# Fitting a nanobody to yeast YDL144C

The nanobody covers a largely helical surface of YDL144C, an uncharacterized *Saccharomyces cerevisiae* protein, where nonpolar side chains and exposed backbone lie beside charged residues. All structures and binding outcomes here are computed, not measured.

Target: MSRILVIGAGGVGVITALSLWLKKESDVSLVVRSDYDRVLKHGYTIESCDYGRLEGWRPHHIYSSVEDAASAADNQGYNYIVVTTKNIIDGPVNSRVSNIIRPVLEKNKELHGPQLTTHILLVQNGIDIEKEIWAEFPREQYRYTVLSGIQLIGSTKIGSGHISQVGQDHLSCGAFDPQDAAAIQAANDFVRMYSNEGQNFVEFDPRVRYSRWKKLLYNAAINTSTALVGLDVPRCLEFGVNKKSTEIEVFHPAMREIIAIAASEGIIIEEEFITMFTEITRKKVFKPSMCVDCEKGQLMELEVILGNPIRIAKRNGVATPTLSILYNLLVLVQAKLKERKGLLKFDEKTATLVDE

Starting nanobody: EVQLVESGGGLVKPGGSLRLSCAASGFTFSSYAAAWFRQAPGKEREFVSAISSGGSTTYADSVKGRFTISRDNAKNSLYLQMNSLRAEDTAVYYCAAKYSKTYRWGQYDYWGQGTLVTVSS

Co-folded model of the target and the binder:
Amino acid sequence: MSRILVIGAGGVGVITALSLWLKKESDVSLVVRSDYDRVLKHGYTIESCDYGRLEGWRPHHIYSSVEDAASAADNQGYNYIVVTTKNIIDGPVNSRVSNIIRPVLEKNKELHGPQLTTHILLVQNGIDIEKEIWAEFPREQYRYTVLSGIQLIGSTKIGSGHISQVGQDHLSCGAFDPQDAAAIQAANDFVRMYSNEGQNFVEFDPRVRYSRWKKLLYNAAINTSTALVGLDVPRCLEFGVNKKSTEIEVFHPAMREIIAIAASEGIIIEEEFITMFTEITRKKVFKPSMCVDCEKGQLMELEVILGNPIRIAKRNGVATPTLSILYNLLVLVQAKLKERKGLLKFDEKTATLVDE
Amino acid sequence: EVQLVESGGGLVKPGGSLRLSCAASGFTFSSYAAAWFRQAPGKEREFVSAISSGGSTTYADSVKGRFTISRDNAKNSLYLQMNSLRAEDTAVYYCAAKYSKTYRWGQYDYWGQGTLVTVSS
Repeated sequence: MSRILVIGAGGVGVITALSLWLKKESDVSLVVRSDYDRVLKHGYTIESCDYGRLEGWRPHHIYSSVEDAASAADNQGYNYIVVTTKNIIDGPVNSRVSNIIRPVLEKNKELHGPQLTTHILLVQNGIDIEKEIWAEFPREQYRYTVLSGIQLIGSTKIGSGHISQVGQDHLSCGAFDPQDAAAIQAANDFVRMYSNEGQNFVEFDPRVRYSRWKKLLYNAAINTSTALVGLDVPRCLEFGVNKKSTEIEVFHPAMREIIAIAASEGIIIEEEFITMFTEITRKKVFKPSMCVDCEKGQLMELEVILGNPIRIAKRNGVATPTLSILYNLLVLVQAKLKERKGLLKFDEKTATLVDE
Repeated sequence: EVQLVESGGGLVKPGGSLRLSCAASGFTFSSYAAAWFRQAPGKEREFVSAISSGGSTTYADSVKGRFTISRDNAKNSLYLQMNSLRAEDTAVYYCAAKYSKTYRWGQYDYWGQGTLVTVSS
């Protein structure tokens, strides 16, 4: 029986833990930060279009920190670490994925040395998200694989300990390194453990990088634009000049730039996906996740969605006029959010940033 | 032994046309995505165009509508038809290939030596 630690208890993380728990093939632990005491005492209330209504639900174990989860492992260690937190690489240092998972990797190594391979599944948006893990954990010192989870799900924390899932759970899981046989096997095993036949849709993804670049068409063009203006997708489309300027002058050019960047890295995405992603939420009064994060006063996944592709474009000589405007305006929005959180301070007497 | 060999470069007047070719050998070309990059004197290498193993194409904005990428898998060849050439198209043009079923870090796996295109009055 696999021991699975899910890190992040937002809408995605809780449903991930629930799906694994329902399959009854895994020992499921969840790290619950702000809601820990509430969930410990009362469990979760979950309204799921896939899994039904649950009251007082908990996975097999809950912890208030990753450090506590690492210390509580029963000398077996965790087989899987599932990271569902937002990846804010320009945020606080302790929010770096490598720092979040380090206590578990160190404990697994202490308990098992080379005999336990830790499978790190990143269920986060963006590209190049795996590179930090490879850089921070040399493979001669640590036994792990890095897996990609692309989850398309409409799941939201609507209150402390309350989860509402209105969009069907779709997960694509694969290996970031397609030549790593252990990672490929671990991804296929996770697909099996996550599948609740007839209740969700989960599949093995043999082309993780293609899938992430393809999803980036939506994230880099639509998530970013809606976050900048605070509007749902139908309003962005209907409020455009002649009801066309948003898609023709913003969404489509941004998506074409992503396609060119991907192609400069050898990943060729068909232009038909520009139309597909433009239309998929046209009639749904729906705010994408970055827009929701911004409205909640939370930092955005700006660097992994826009910064990383722009840096690749600069390296490869790809022009990004649309993405660069979006990025630079959203850098200002992110700075505003950081200032409200006390992570950035502006001295109004000197009109300059305060060091530190 | 893997080789990509470009040909067809030369001197051309503005508004003219050239057709570049890239001959691939030593690997199963039909399993690879292929691309053209270029590097002008004193500048960084830049992406021009790519074509998937299945024929889907992508172009940099600066060349879209003027350049056409194509491939002939039976001849293990990649082509770039360049029309309405401008002075800023002057560069060494490189053919590149990347295995389309898998990849690791970085860009393309194999690169040619390049062919010079000069657009000048």

Numbering is sequential along each chain. The binder's CDR2 rests on target Ile259, Ala260, Ala263 and Ile268, while framework Phe37 and Phe47 meet target Ser264. CDR3 covers target Glu265 and Gly266 and reaches Lys131 and Trp134. Each design modifies the incumbent, the best so far.

## Design 1: Thr58 to Val, Gly106 to His

Following these changes, the complex shows essentially unchanged predicted binding. In CDR2, Val58 trades target Ala260 for Ile268. In CDR3, where glycine only grazed target Glu265, His106 hydrogen-bonds to target Asp128 and Glu265 and leans on Ile312. The extra contacts bring no clear benefit, and neither change is kept.

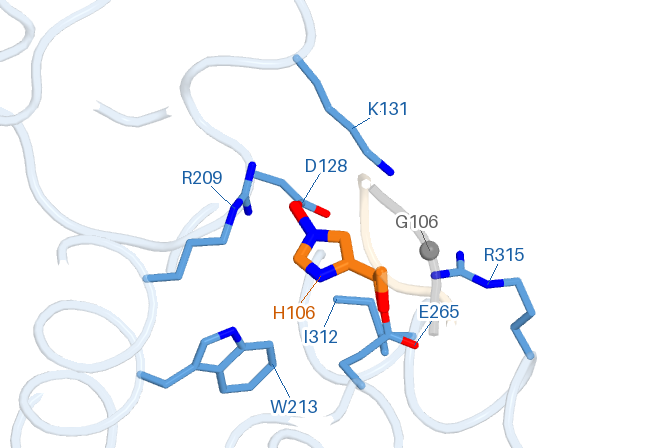
Gly106 to His, with the old residue gray, the new one orange, and target residues including Asp128, Glu265 and Ile312 blue. The close-ups each come from a single predicted structure, whose polar contacts are dashed; the discussion ignores those that don't recur across predictions.

## Design 2: Arg104 to Lys

In silico, this CDR3 change should lower affinity. Both side chains merely brush target Gln179 and Arg209. Neighbouring binder Trp105 loses contact with target Trp134, but new hydrogen bonds also appear, so the cause is unclear. The starting design stays.

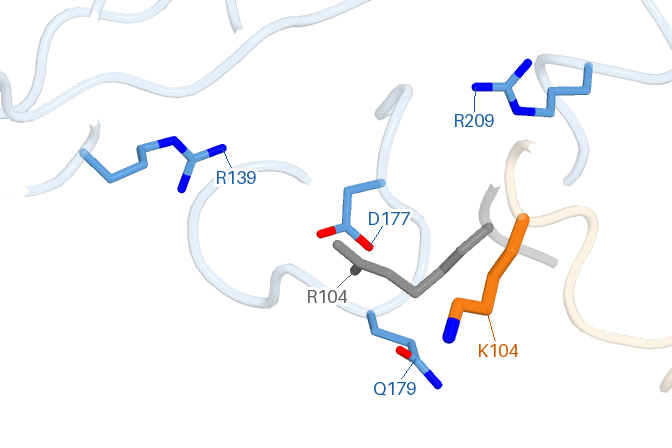
Arg104 to Lys, with target Arg139, Asp177, Gln179 and Arg209.

## Design 3: Ser52 to Asp

The Asp52 mutant is predicted to bind far less avidly than the incumbent. Ser52 in CDR2 sits against target Ile268, and placing a charge beside that nonpolar side chain is plausibly costly. The mutant cannot be placed reliably on the target, so this remains an inference. Serine stays.

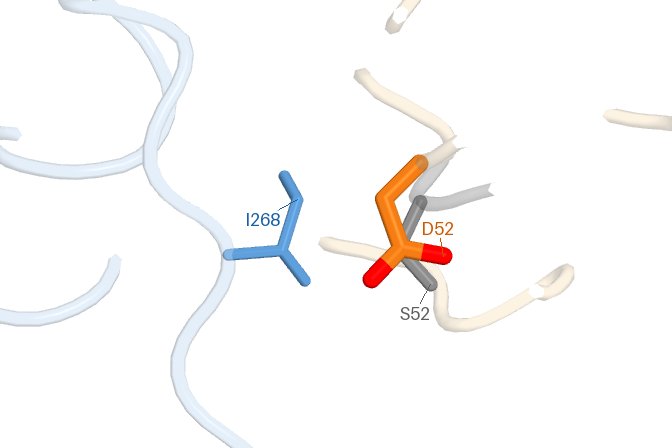
Ser52 to Asp, with target Ile268.

## Design 4: Ala33 to Val, Thr58 to Val, Tyr108 to Trp

For these three changes, the direction of predicted binding is upward. In CDR1, Val33 settles against target Gly266 and Ile268, which alanine scarcely reached. Val58 also meets Ile268. In CDR3, Trp108 still covers target Ser264 to Gly266, but hydrogen-bonds to the backbone of Ser264 instead of Ala263.

Fuller nonpolar packing may explain the gain, though no single change can be credited. All three enter the new incumbent.

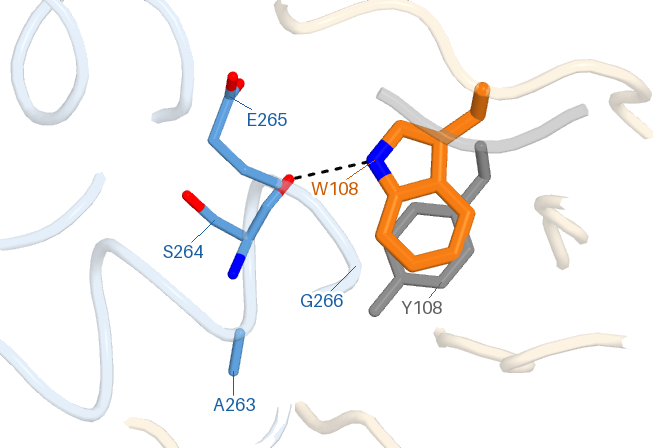
Tyr108 to Trp, with target Ala263, Ser264, Glu265 and Gly266.

## Design 5: Ser56 to Arg, Arg104 to Lys

My expectation is that this pair leaves binding about the same. Ser56 in CDR2 hardly reaches the target, whereas arginine lies along target Glu270 and forms a salt bridge with Glu272. Meanwhile, binder position 104 loses a backbone hydrogen bond to target Arg209, and binder Val58 leaves target Ile268. Gains and losses may cancel. The incumbent stands.

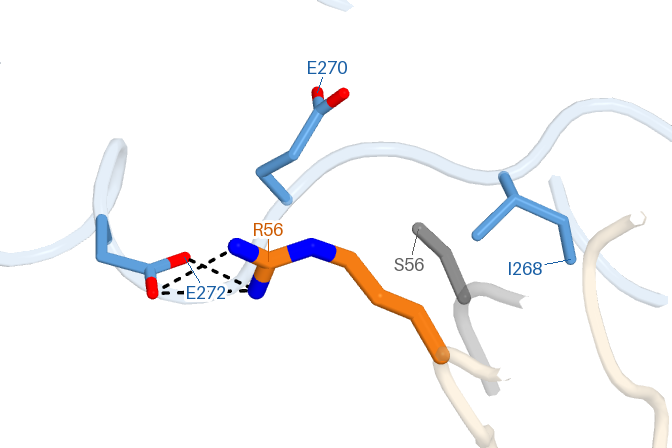
Ser56 to Arg, with target Ile268, Glu270 and Glu272.

## Design 6: Trp105 to Glu

Following this CDR3 change, the modelled complex shows improved binding. Tryptophan lay against target Glu130, Lys131 and Trp134. Glutamate forms a salt bridge with target Lys131 and contacts Arg209. These positive partners apparently outweigh repulsion from nearby target Asp128 and Glu130. Glu105 is carried forward.

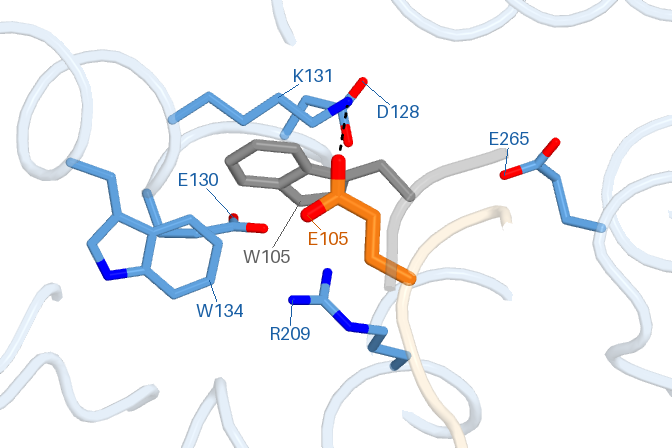
Trp105 to Glu, with target residues including Asp128, Glu130, Lys131 and Arg209.

## Design 7: Arg104 to Lys, Glu105 to Tyr, Gly106 to His

In silico, these changes should not appreciably alter affinity. Tyr105 gives up the salt bridge but hydrogen-bonds to target Glu130 and Arg209 and reaches Trp134. His106 bonds to target Asp128, Lys131, Glu265 and Arg315, while binder Lys104 has no lasting partner. New polar bonds may only repay the cost of displacing water. Nothing is kept.

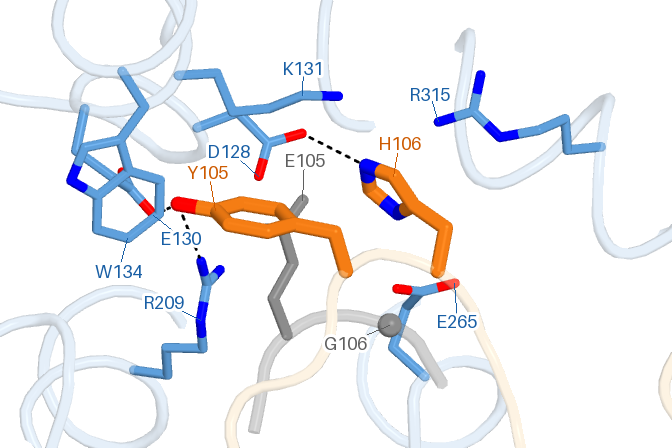
Glu105 to Tyr and Gly106 to His, with target residues including Glu130, Arg209 and Glu265.

## Design 8: Ala60 to Val, Glu105 to Trp, Gly106 to His

This mutant is expected to bind much as the incumbent does. Framework position 60 makes no consistent contact before or after. Trp105 exchanges the salt bridge for aromatic packing against target Glu130, Lys131 and Trp134, and binder His106 bonds as in design 7. Binder Phe37 loses target Ser264. The incumbent remains.

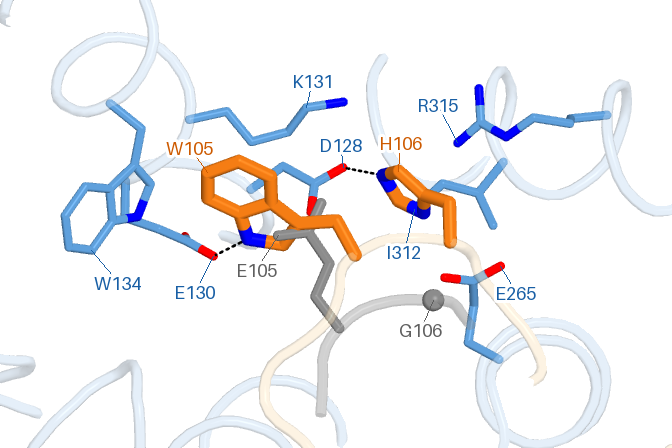
Glu105 to Trp and Gly106 to His, with target residues including Lys131, Trp134 and Glu265.

## Design 9: Tyr99 to Asn, Arg104 to Lys

For these CDR3 changes, predicted binding moves in no clear direction. Neither residue at 99 holds a target contact, and position 104 stays peripheral, which may explain the tolerance. Binder Glu105 gains a salt bridge with target Arg315, without evident benefit. Neither change is retained.

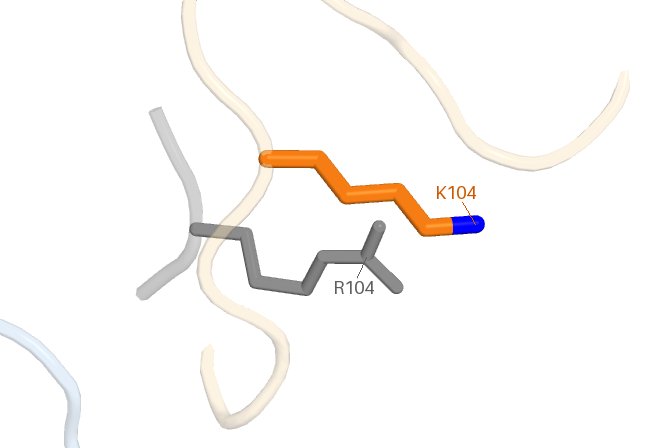
Arg104 to Lys, with the old binder overlaid on the new pose and no target residue close enough to draw.

## Design 10: Ser56 to Arg, Gly106 to His

I expect this pair to leave binding roughly unchanged. Arg56 again pairs with target Glu272. His106 replaces glycine's backbone bond to target Glu265 with side-chain bonds to Asp128, Glu265 and Arg315. These favorable-looking contacts do not explain the flat result. Design 6 remains the incumbent.

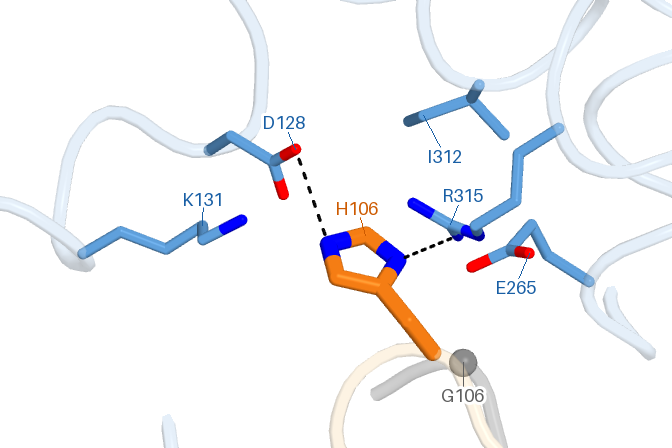
Gly106 to His, with target Asp128, Lys131, Glu265, Ile312 and Arg315.

## Design 11: Glu105 to Tyr, Gly106 to His

Following both changes, computed binding is about the same. Tyr105 trades the salt bridge for a bond to target Lys131's backbone and contact with Trp134. His106 again links target Asp128, Glu265 and Arg315. The outcome matches design 7, suggesting that binder Lys104 mattered little there. The incumbent holds.

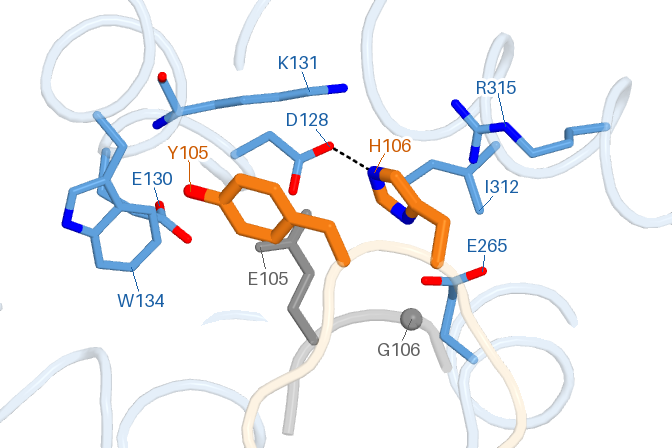
Glu105 to Tyr and Gly106 to His, with target residues including Lys131, Trp134 and Arg315.

## Design 12: Ser56 to Arg, Glu105 to Phe, Gly106 to His

In silico, this combination should raise affinity. Arg56 and His106 make much the same contacts as in design 10. Phe105 lies across target Asp128, Glu130, Lys131 and Trp134, and binder Tyr103 gains a hydrogen bond to that tryptophan.

Only position 105 differs from design 10, pointing to phenylalanine in this background. Its ring may cover the patch without glutamate's repulsion. Tyrosine and tryptophan gave no such gain, but neither was tried alongside both Arg56 and His106. All three changes are carried forward.

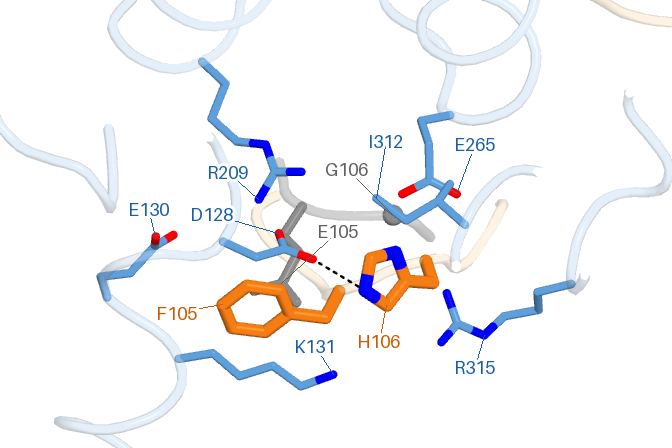
Glu105 to Phe and Gly106 to His, with target residues including Asp128, Glu130, Lys131 and Glu265.

## Design 13: Lys101 to Ser, His106 to Glu

This mutant is predicted to bind far less avidly than the incumbent. CDR3 position 101 only skims target Pro178 either way. Glu106 loses all of histidine's contacts, plausibly because target Asp128 and Glu265 repel it, although the two changes are not separated. Both are dropped.

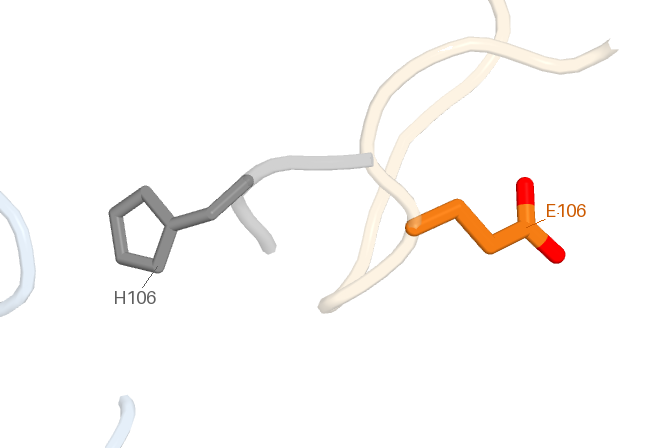
His106 to Glu, with the old binder overlaid on the new pose and no target residue close enough to draw.

## Design 14: Arg56 to Gly, His106 to Arg

For this pair, the direction of predicted binding is downward. Gly56 forfeits the salt bridge to target Glu272. Arg106 leaves histidine's site to pair with target Asp128 and Glu130, close to positive Lys131 and Arg209. Binder Phe105 also loses much of its packing. Either change could be responsible, and neither is kept.

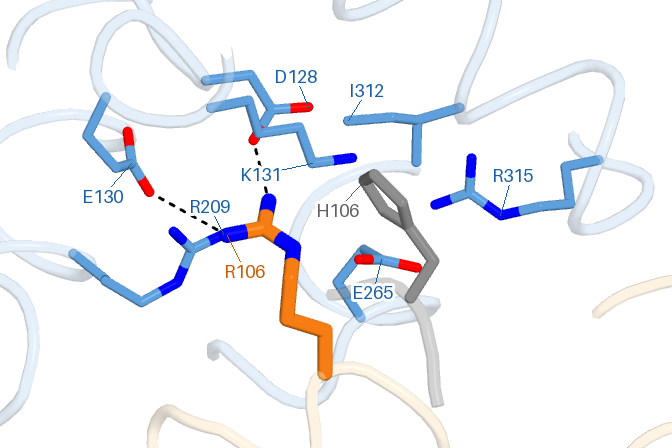
His106 to Arg, with target residues including Asp128, Glu130, Lys131 and Arg209.

## What the predictions favor

Design 12 is the overall best, with far better predicted binding than the start. It carries Ala33 to Val, Ser56 to Arg, Thr58 to Val, Trp105 to Phe, Gly106 to His and Tyr108 to Trp.

Final nanobody: EVQLVESGGGLVKPGGSLRLSCAASGFTFSSYVAAWFRQAPGKEREFVSAISSGGRTVYADSVKGRFTISRDNAKNSLYLQMNSLRAEDTAVYYCAAKYSKTYRFHQWDYWGQGTLVTVSS

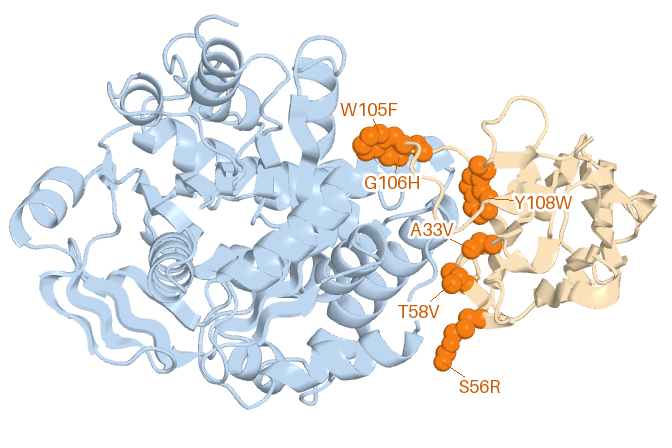
The final complex, with the target pale blue, the binder pale orange and changed side chains as orange spheres.

The predictions favor nonpolar cover around target Ile268, supplied by binder Val33 and Val58, with small, uncharged Ser52 alongside. Aromatic binder residues Phe37, Phe47 and Trp108 cover the helix end around target Ser264.

In CDR3, Tyr103 and Phe105 engage the patch around target Trp134, while His106 offers hydrogen bonds to both acidic and basic partners. In CDR2, Arg56 complements target Glu272. Arg56, Phe105 and His106 are favored as a set. With Ser56 and Gly106, glutamate at 105 is preferred to tryptophan.

The predictions argue against aspartate at 52 and, less directly, glutamate or arginine at 106. Lysine at 104 offers no benefit. Added contacts often leave predicted binding unchanged, so each side chain is best judged together with its neighbours.